# Nanobody variants against an HPt domain-containing protein

Target, an HPt domain-containing protein: MSTTPHLDREILMTLKDVMEGDFMLLVETFINDSSERIRKLHELVPQGDAETIRRAAHSFKGSSSNIGASRLAELCSQIETQALAGNLDVVPQQLTEIEVEFTRVTTLIQEFNSVG

Starting nanobody, numbered sequentially along the chain: DVQLVESGGGLVQPGGSLRLSCVASGFRFSIYAMGWVRQAPGKGLEWVSDIFPGGLTYYADSVKGRFAISRDNAKNTLYLQMNRLKPEDTAVYYCARHSLFGPFYEELNIDIAGQGTQVTVSS

Co-folded model of the target and the binder:
Amino acid sequence: MSTTPHLDREILMTLKDVMEGDFMLLVETFINDSSERIRKLHELVPQGDAETIRRAAHSFKGSSSNIGASRLAELCSQIETQALAGNLDVVPQQLTEIEVEFTRVTTLIQEFNSVG
Amino acid sequence: DVQLVESGGGLVQPGGSLRLSCVASGFRFSIYAMGWVRQAPGKGLEWVSDIFPGGLTYYADSVKGRFAISRDNAKNTLYLQMNRLKPEDTAVYYCARHSLFGPFYEELNIDIAGQGTQVTVSS
């Protein structure tokens, strides 16, 4: 059981303060970008190119960390580790976990924006 | 079209300082991670530093503690303050736009659109 939070509210509050009017654009762009990254990872797994999967997972980990989606970043790190080891058998299950976590992150960000 | 215009390079003695600037246009600067890469004579591109929209910064080990990256979103400008310069820092320095949240330091996702600015560190 991970102790990593779904959403680091301190990071989001800092981004909101620093970016002011651009914060909503940043959040919307993260959501759209992450959806595309998940789609790409699904495409890559059947191709079996572990290095390309590792790089994609590494990139998604960085993106997730920077917005405060710490658990999503942890899941990406797990794929990165497995891909580095050449173990792609577990990656489809890990992607399913990422999809569930991404949905949760999206919901939490929407709640953060609604409370203001 | 994406345009990145680097400036501020020059000839400097070892131990000296320079401040590079990169003026960006053609995209919403404030939401992109930005960075600096460099190319020494006869060498490939080497990542130097990145800065994220929220202000987080990252540095290559070779420049950590000597270089400071910053951005001014109101002016669409990226900066690199280079202190305690060494002959090994001699290179053409390029401003780079990364993917919105993409990594950076080992994946040069090229929106290097400028001609770069020459930094020469020599006695």

All structures and outcomes here were computed, and none was measured.

## The hydrophobic patch and its rim

Once binder phenylalanine 101 was mutated to proline, the predicted interaction stayed about as strong as in the starting design, which remained the current lead. Phe101 had rested against target Leu26, Phe30, Ser63 and Ile67, whereas proline found no lasting partner. The nanobody also bound differently, so the tie did not show that this patch was dispensable.

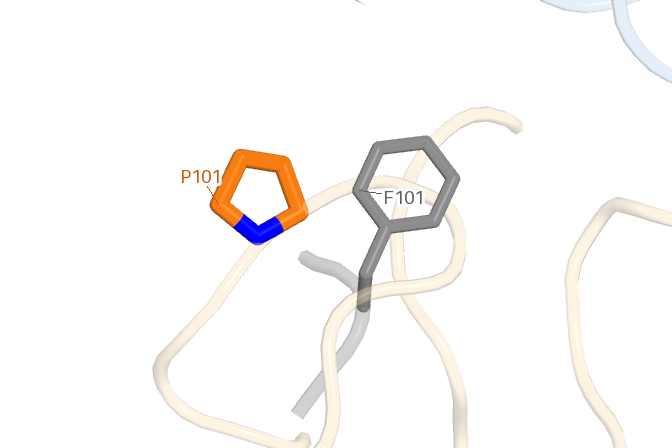
Phenylalanine 101 (gray) to proline (orange), with the old binder laid onto the new pose and no target residue (blue in other close-ups) near enough to draw. Here and below, any dashes link polar atoms that lie close in one sampled model; the text counts only contacts that most of the models share.

Predicted affinity fell below the current lead's following binder mutations arginine 28 to asparagine, isoleucine 31 to methionine and phenylalanine 101 to valine. Arg28 had formed a salt bridge with target Asp22, while Ile31 and Phe101 had both met target Leu26. Losing the charge and the ring may have hurt, but the variant could not be placed reliably.

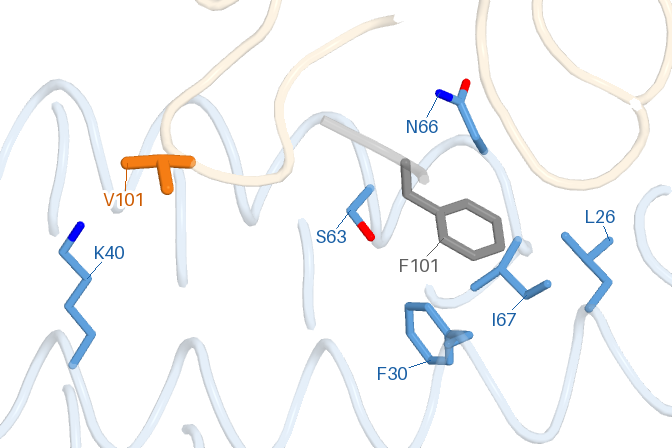
Phenylalanine 101 to valine, overlaid on the earlier pose near target Leu26, Phe30, Ser63 and Ile67.

The variant with isoleucine 31 to threonine, phenylalanine 52 to threonine and tyrosine 58 to glutamine sank below the current lead in predicted affinity. Binder Ile31 had covered target Leu25 and Leu26, and binder Phe52 had leaned on target Asn66, which binder Tyr58 only grazed. Small, polar threonines plausibly packed less well, although no dependable complex emerged to confirm it.

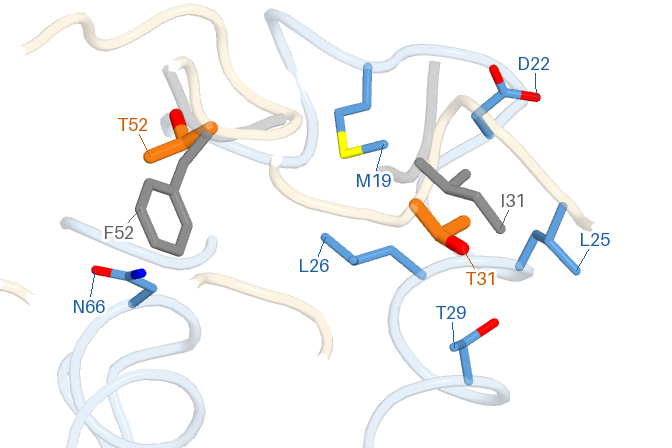
Isoleucine 31 and phenylalanine 52 to threonines, with target Leu25, Leu26 and Asn66.

Once binder serine 30 was mutated to leucine and glutamate 107 to glutamine, the modelled interaction was undermined relative to the current lead. Leucine could not reproduce the serine's hydrogen bond to target Asp22, and glutamine removed a negative charge beside target Arg55. Either might have mattered, but the new binding geometry was uncertain.

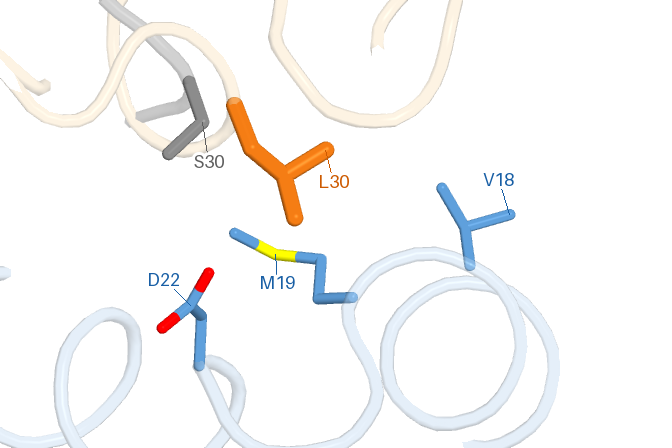
Serine 30 to leucine, with target Val18, Met19 and Asp22.

Predicted affinity increased over the current lead's following binder mutations leucine 100 to phenylalanine and phenylalanine 101 to leucine, and both were carried forward. Leu100 had packed only against target Thr29, but Phe100 spanned target Leu26, Thr29, Phe30 and Asp33, with a backbone hydrogen bond to Arg37. Leu101 lay against target Leu26, Ser63, Asn66 and Ile67, its backbone hydrogen-bonding to Asn66 and to the backbone of Ser63. Binder Pro103 also reached target Gly62. Moving the ring one position apparently kept the hydrophobic patch covered while seating the loop's backbone against polar partners.

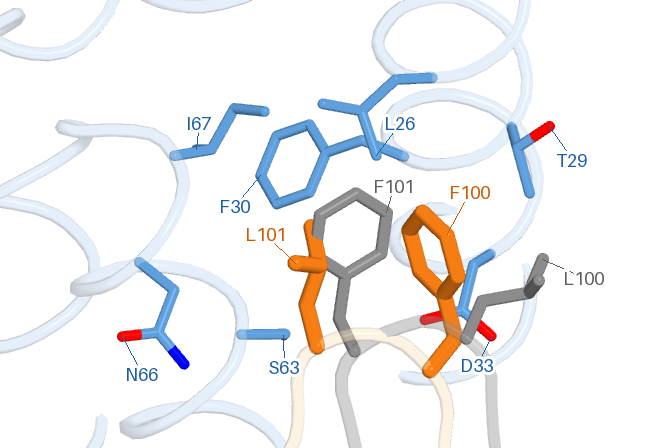
Leucine 100 to phenylalanine and phenylalanine 101 to leucine, with target Leu26, Thr29, Phe30, Ser63 and Asn66.

The variant with isoleucine 31 to leucine and glycine 54 to phenylalanine sank far below the current lead in predicted affinity. Binder Ile31 had fitted against target Leu25, Leu26 and Thr29, and Gly54 had skimmed target Leu15, Val18 and Met19. Altered branching or a bulky ring may have spoiled the fit, but no trustworthy placement was obtained.

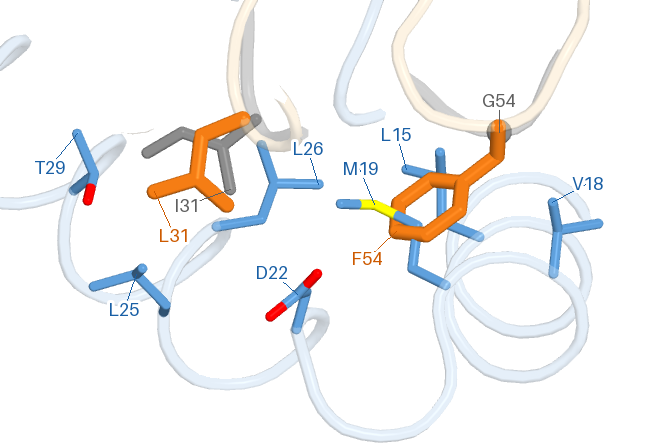
Isoleucine 31 to leucine and glycine 54 to phenylalanine, overlaid on the earlier pose near target Leu15, Met19, Leu25 and Leu26.

## The long loop and target Ser59

Once binder proline 103 was mutated to alanine, phenylalanine 104 to proline and asparagine 109 to aspartate, the predicted interaction was strengthened, and this variant became the current lead. Asp109 hydrogen-bonded to target Ser59, which asparagine had only brushed; a carboxylate is a good acceptor for a hydroxyl. Ala103 kept target His58 but gave up Ser59 and Gly62, position 104 lost its faint contact with target Asn66, and binder Phe100 lost its bond to target Arg37. The new bond or the relocated proline may have outweighed these losses.

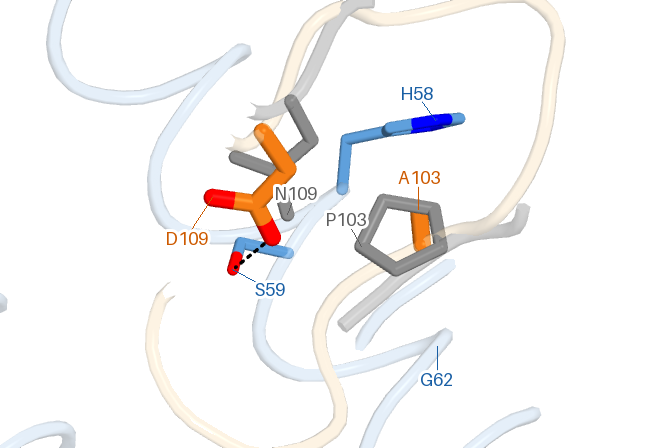
Proline 103 to alanine and asparagine 109 to aspartate, with target His58, Ser59 and Gly62.

Computed affinity decreased sharply from the current lead's following binder mutations serine 30 to asparagine and aspartate 109 to leucine. Asn30 still hydrogen-bonded to target Asp22, but Leu109 lost target Ser59 and found no replacement, making it the likelier cause. New packing of binder Leu101 on target Phe30 and a backbone bond from binder Gly102 to target Asn66 did not compensate.

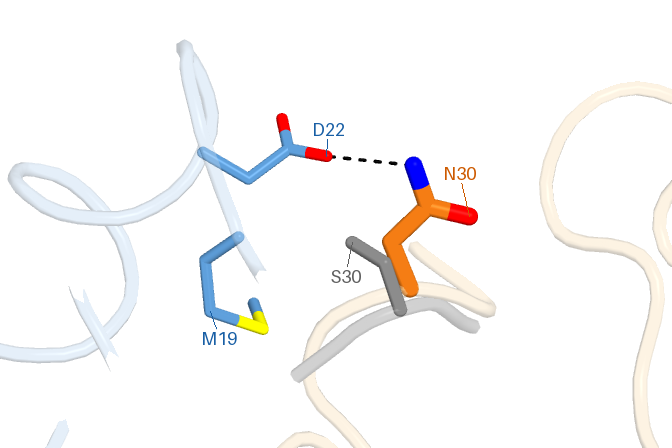
Serine 30 to asparagine, with target Met19 and Asp22.

The variant with phenylalanine 100 to lysine and glycine 102 to aspartate dropped far below the current lead in predicted affinity. Lys100 traded the ring's broad footprint for target Arg37 alone, a like charge, while Asp102 only grazed target Gly62, Ser63 and Asn66. The nanobody shifted, its Leu101 losing target Ser63 and Asn66 and its Ala103 losing target His58. Charged side chains seemed poorly suited to this closely fitted stretch.

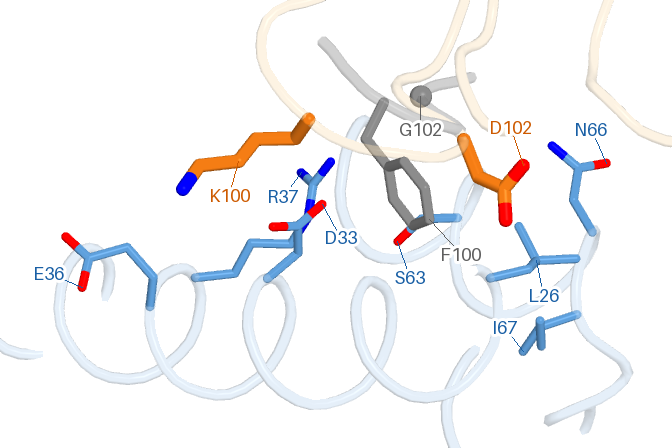
Phenylalanine 100 to lysine and glycine 102 to aspartate, with target Leu26, Asp33, Arg37 and Ser63.

## The periphery and target Asn66

Once binder alanine 33 was mutated to glutamine, the predicted interaction was greatly strengthened over the current lead, and the mutation was kept. Neither residue held a steady contact with the target. Binder Leu101 exchanged its backbone bond to target Asn66 for one to Arg37 and left Leu26, while binder Glu107 left target His58. An indirect effect on loop position was possible, but the contacts did not explain the gain.

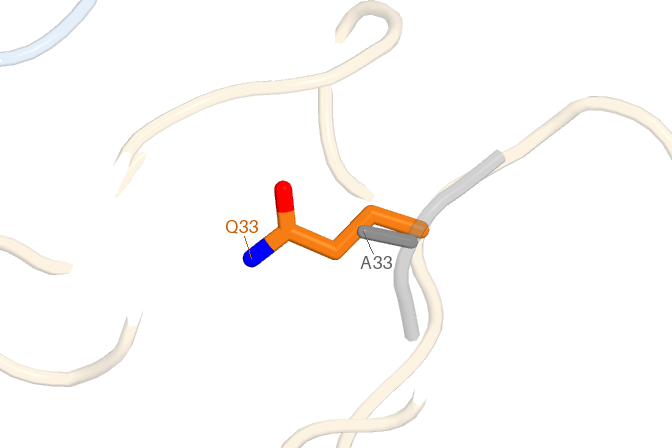
Alanine 33 to glutamine, with no target residue near enough to draw.

Predicted affinity increased following binder mutations leucine 56 to asparagine and tyrosine 105 to glycine, and this variant replaced the current lead. Leu56 had scarcely reached target Asn66, whereas Asn56 hydrogen-bonded to it, as amides readily do. Position 105 had no stable partner before or after, although glycine could have helped by changing the loop's flexibility.

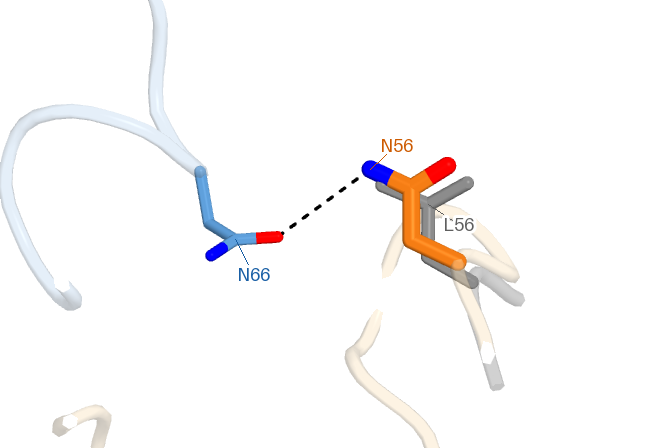
Leucine 56 to asparagine, with target Asn66.

## Polar edges and the central loop

The aspartate 109 to tyrosine variant stayed about level with the current lead in predicted affinity and was not adopted. Tyr109 packed against target Ser59, and binder Glu106 took over hydrogen bonding to that serine, while binder Leu108 lost target Arg55. Keeping Ser59 engaged may explain why tyrosine was tolerated where the variant with Leu109 was not.

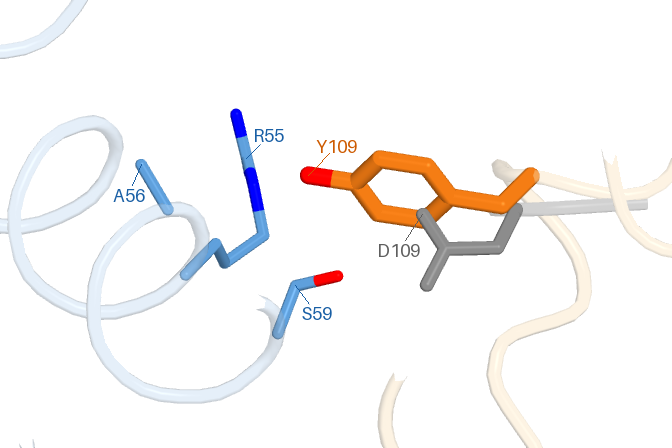
Aspartate 109 to tyrosine, with target Arg55, Ala56 and Ser59.

Once binder serine 30 was mutated to arginine, the predicted interaction was roughly preserved, and the current lead stood. The longer side chain gave up target Asp22 but lay against Met19, hydrogen-bonded to its backbone and formed a salt bridge with Glu20. This looked like an even trade along the target's acidic edge.

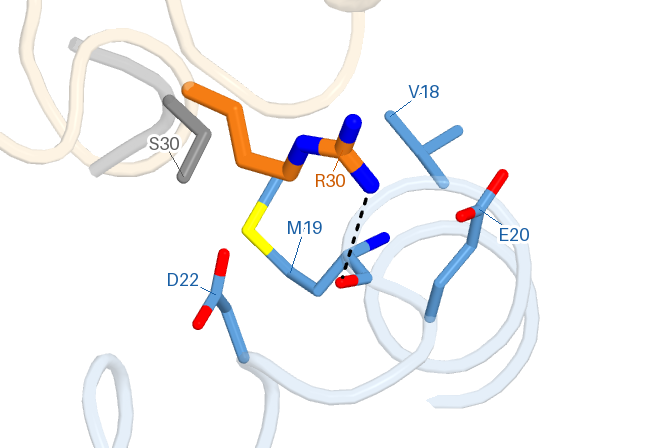
Serine 30 to arginine, with target Met19, Glu20 and Asp22.

Modelled affinity decreased steeply from the current lead's following binder mutations phenylalanine 100 to tyrosine and glycine 102 to histidine. Tyr100 retained the ring's packing and added a hydrogen bond to the backbone of target Leu26. His102 bonded to target Ser59 and binder Glu106 to target His58, but binder Asp109 and Leu108 lost their target partners. Crowding at 102 or the cost of burying a hydroxyl at 100 may have outweighed the added bonds.

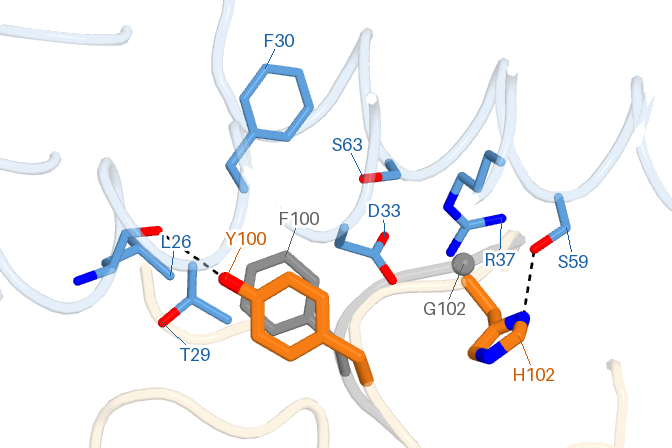
Phenylalanine 100 to tyrosine and glycine 102 to histidine, with target Leu26, Phe30, Arg37 and Ser59.

The variant with arginine 28 to histidine, alanine 103 to aspartate and leucine 108 to glycine sank far below the current lead in predicted affinity. His28 still touched target Leu25 but lacked the salt bridge to Asp22, and Gly108 had no side chain to lay against target Arg55. Asp103 added a hydrogen bond to target His58, which was apparently insufficient or carried its own cost.

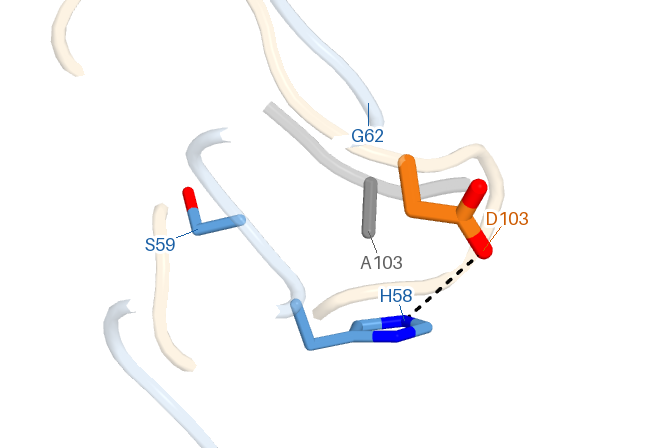
Alanine 103 to aspartate, with target His58, Ser59 and Gly62.

Once binder glycine 54 was mutated to leucine, leucine 108 to tryptophan and aspartate 109 to tyrosine, the predicted interaction remained much like that of the current lead, which was retained. Leu54 packed against target Thr14 and Leu15, where glycine had only skimmed the surface, and Trp108 kept target Arg55. Tyr109 and binder Glu106 again engaged target Ser59. The extra bulk seemed to fit without net benefit.

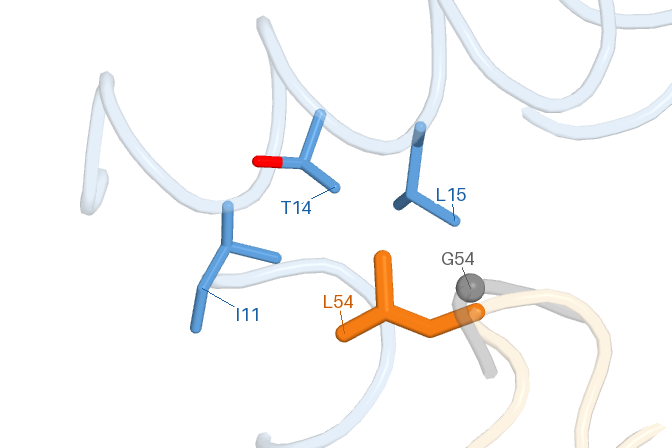
Glycine 54 to leucine, with target Ile11, Thr14 and Leu15.

## The whole interface

The best design carried Gln33, Asn56, Phe100, Leu101, Ala103, Pro104, Gly105 and Asp109. Its interface was confidently modelled, and its predicted binding was far better than the starting design's.

Its sequence: DVQLVESGGGLVQPGGSLRLSCVASGFRFSIYQMGWVRQAPGKGLEWVSDIFPGGNTYYADSVKGRFAISRDNAKNTLYLQMNRLKPEDTAVYYCARHSFLGAPGEELDIDIAGQGTQVTVSS

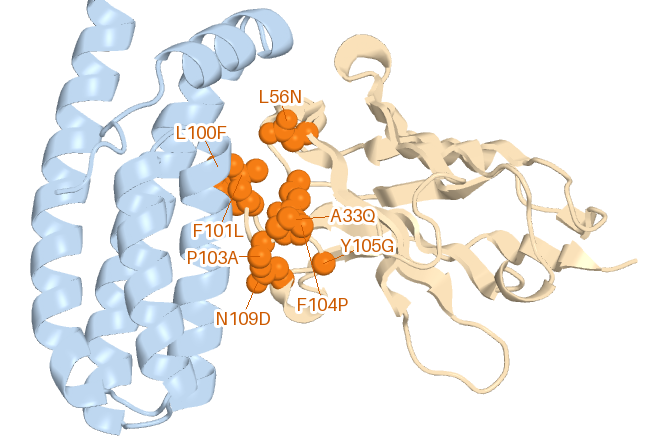
The final complex, with the target pale blue, the binder pale orange and mutated side chains as orange spheres.

The predictions favored a hydrophobic center, with binder Ile31, Pro53 and Phe100 covering target Met19, Leu25, Leu26, Thr29 and Phe30. Beside it, binder Leu101 met target Ser63 and offered its backbone to Arg37. Around this center, they favored binder Arg28 and Ser30 at target Asp22, binder Phe52 and Asn56 at target Asn66, and binder Glu106 and a bulky residue at 108 against target Arg55. Target Ser59 was well served by a carboxylate from binder position 109 or 106. Binder Gln33 gave the only gain traced to a single mutation, despite lacking a steady contact.

The predictions disfavored variants that replaced binder Ile31 or Gly102, put lysine or tyrosine at 100, removed Arg28, or left 108 or 109 without a partner. Each of these came with other mutations, so they are cautions rather than isolated effects.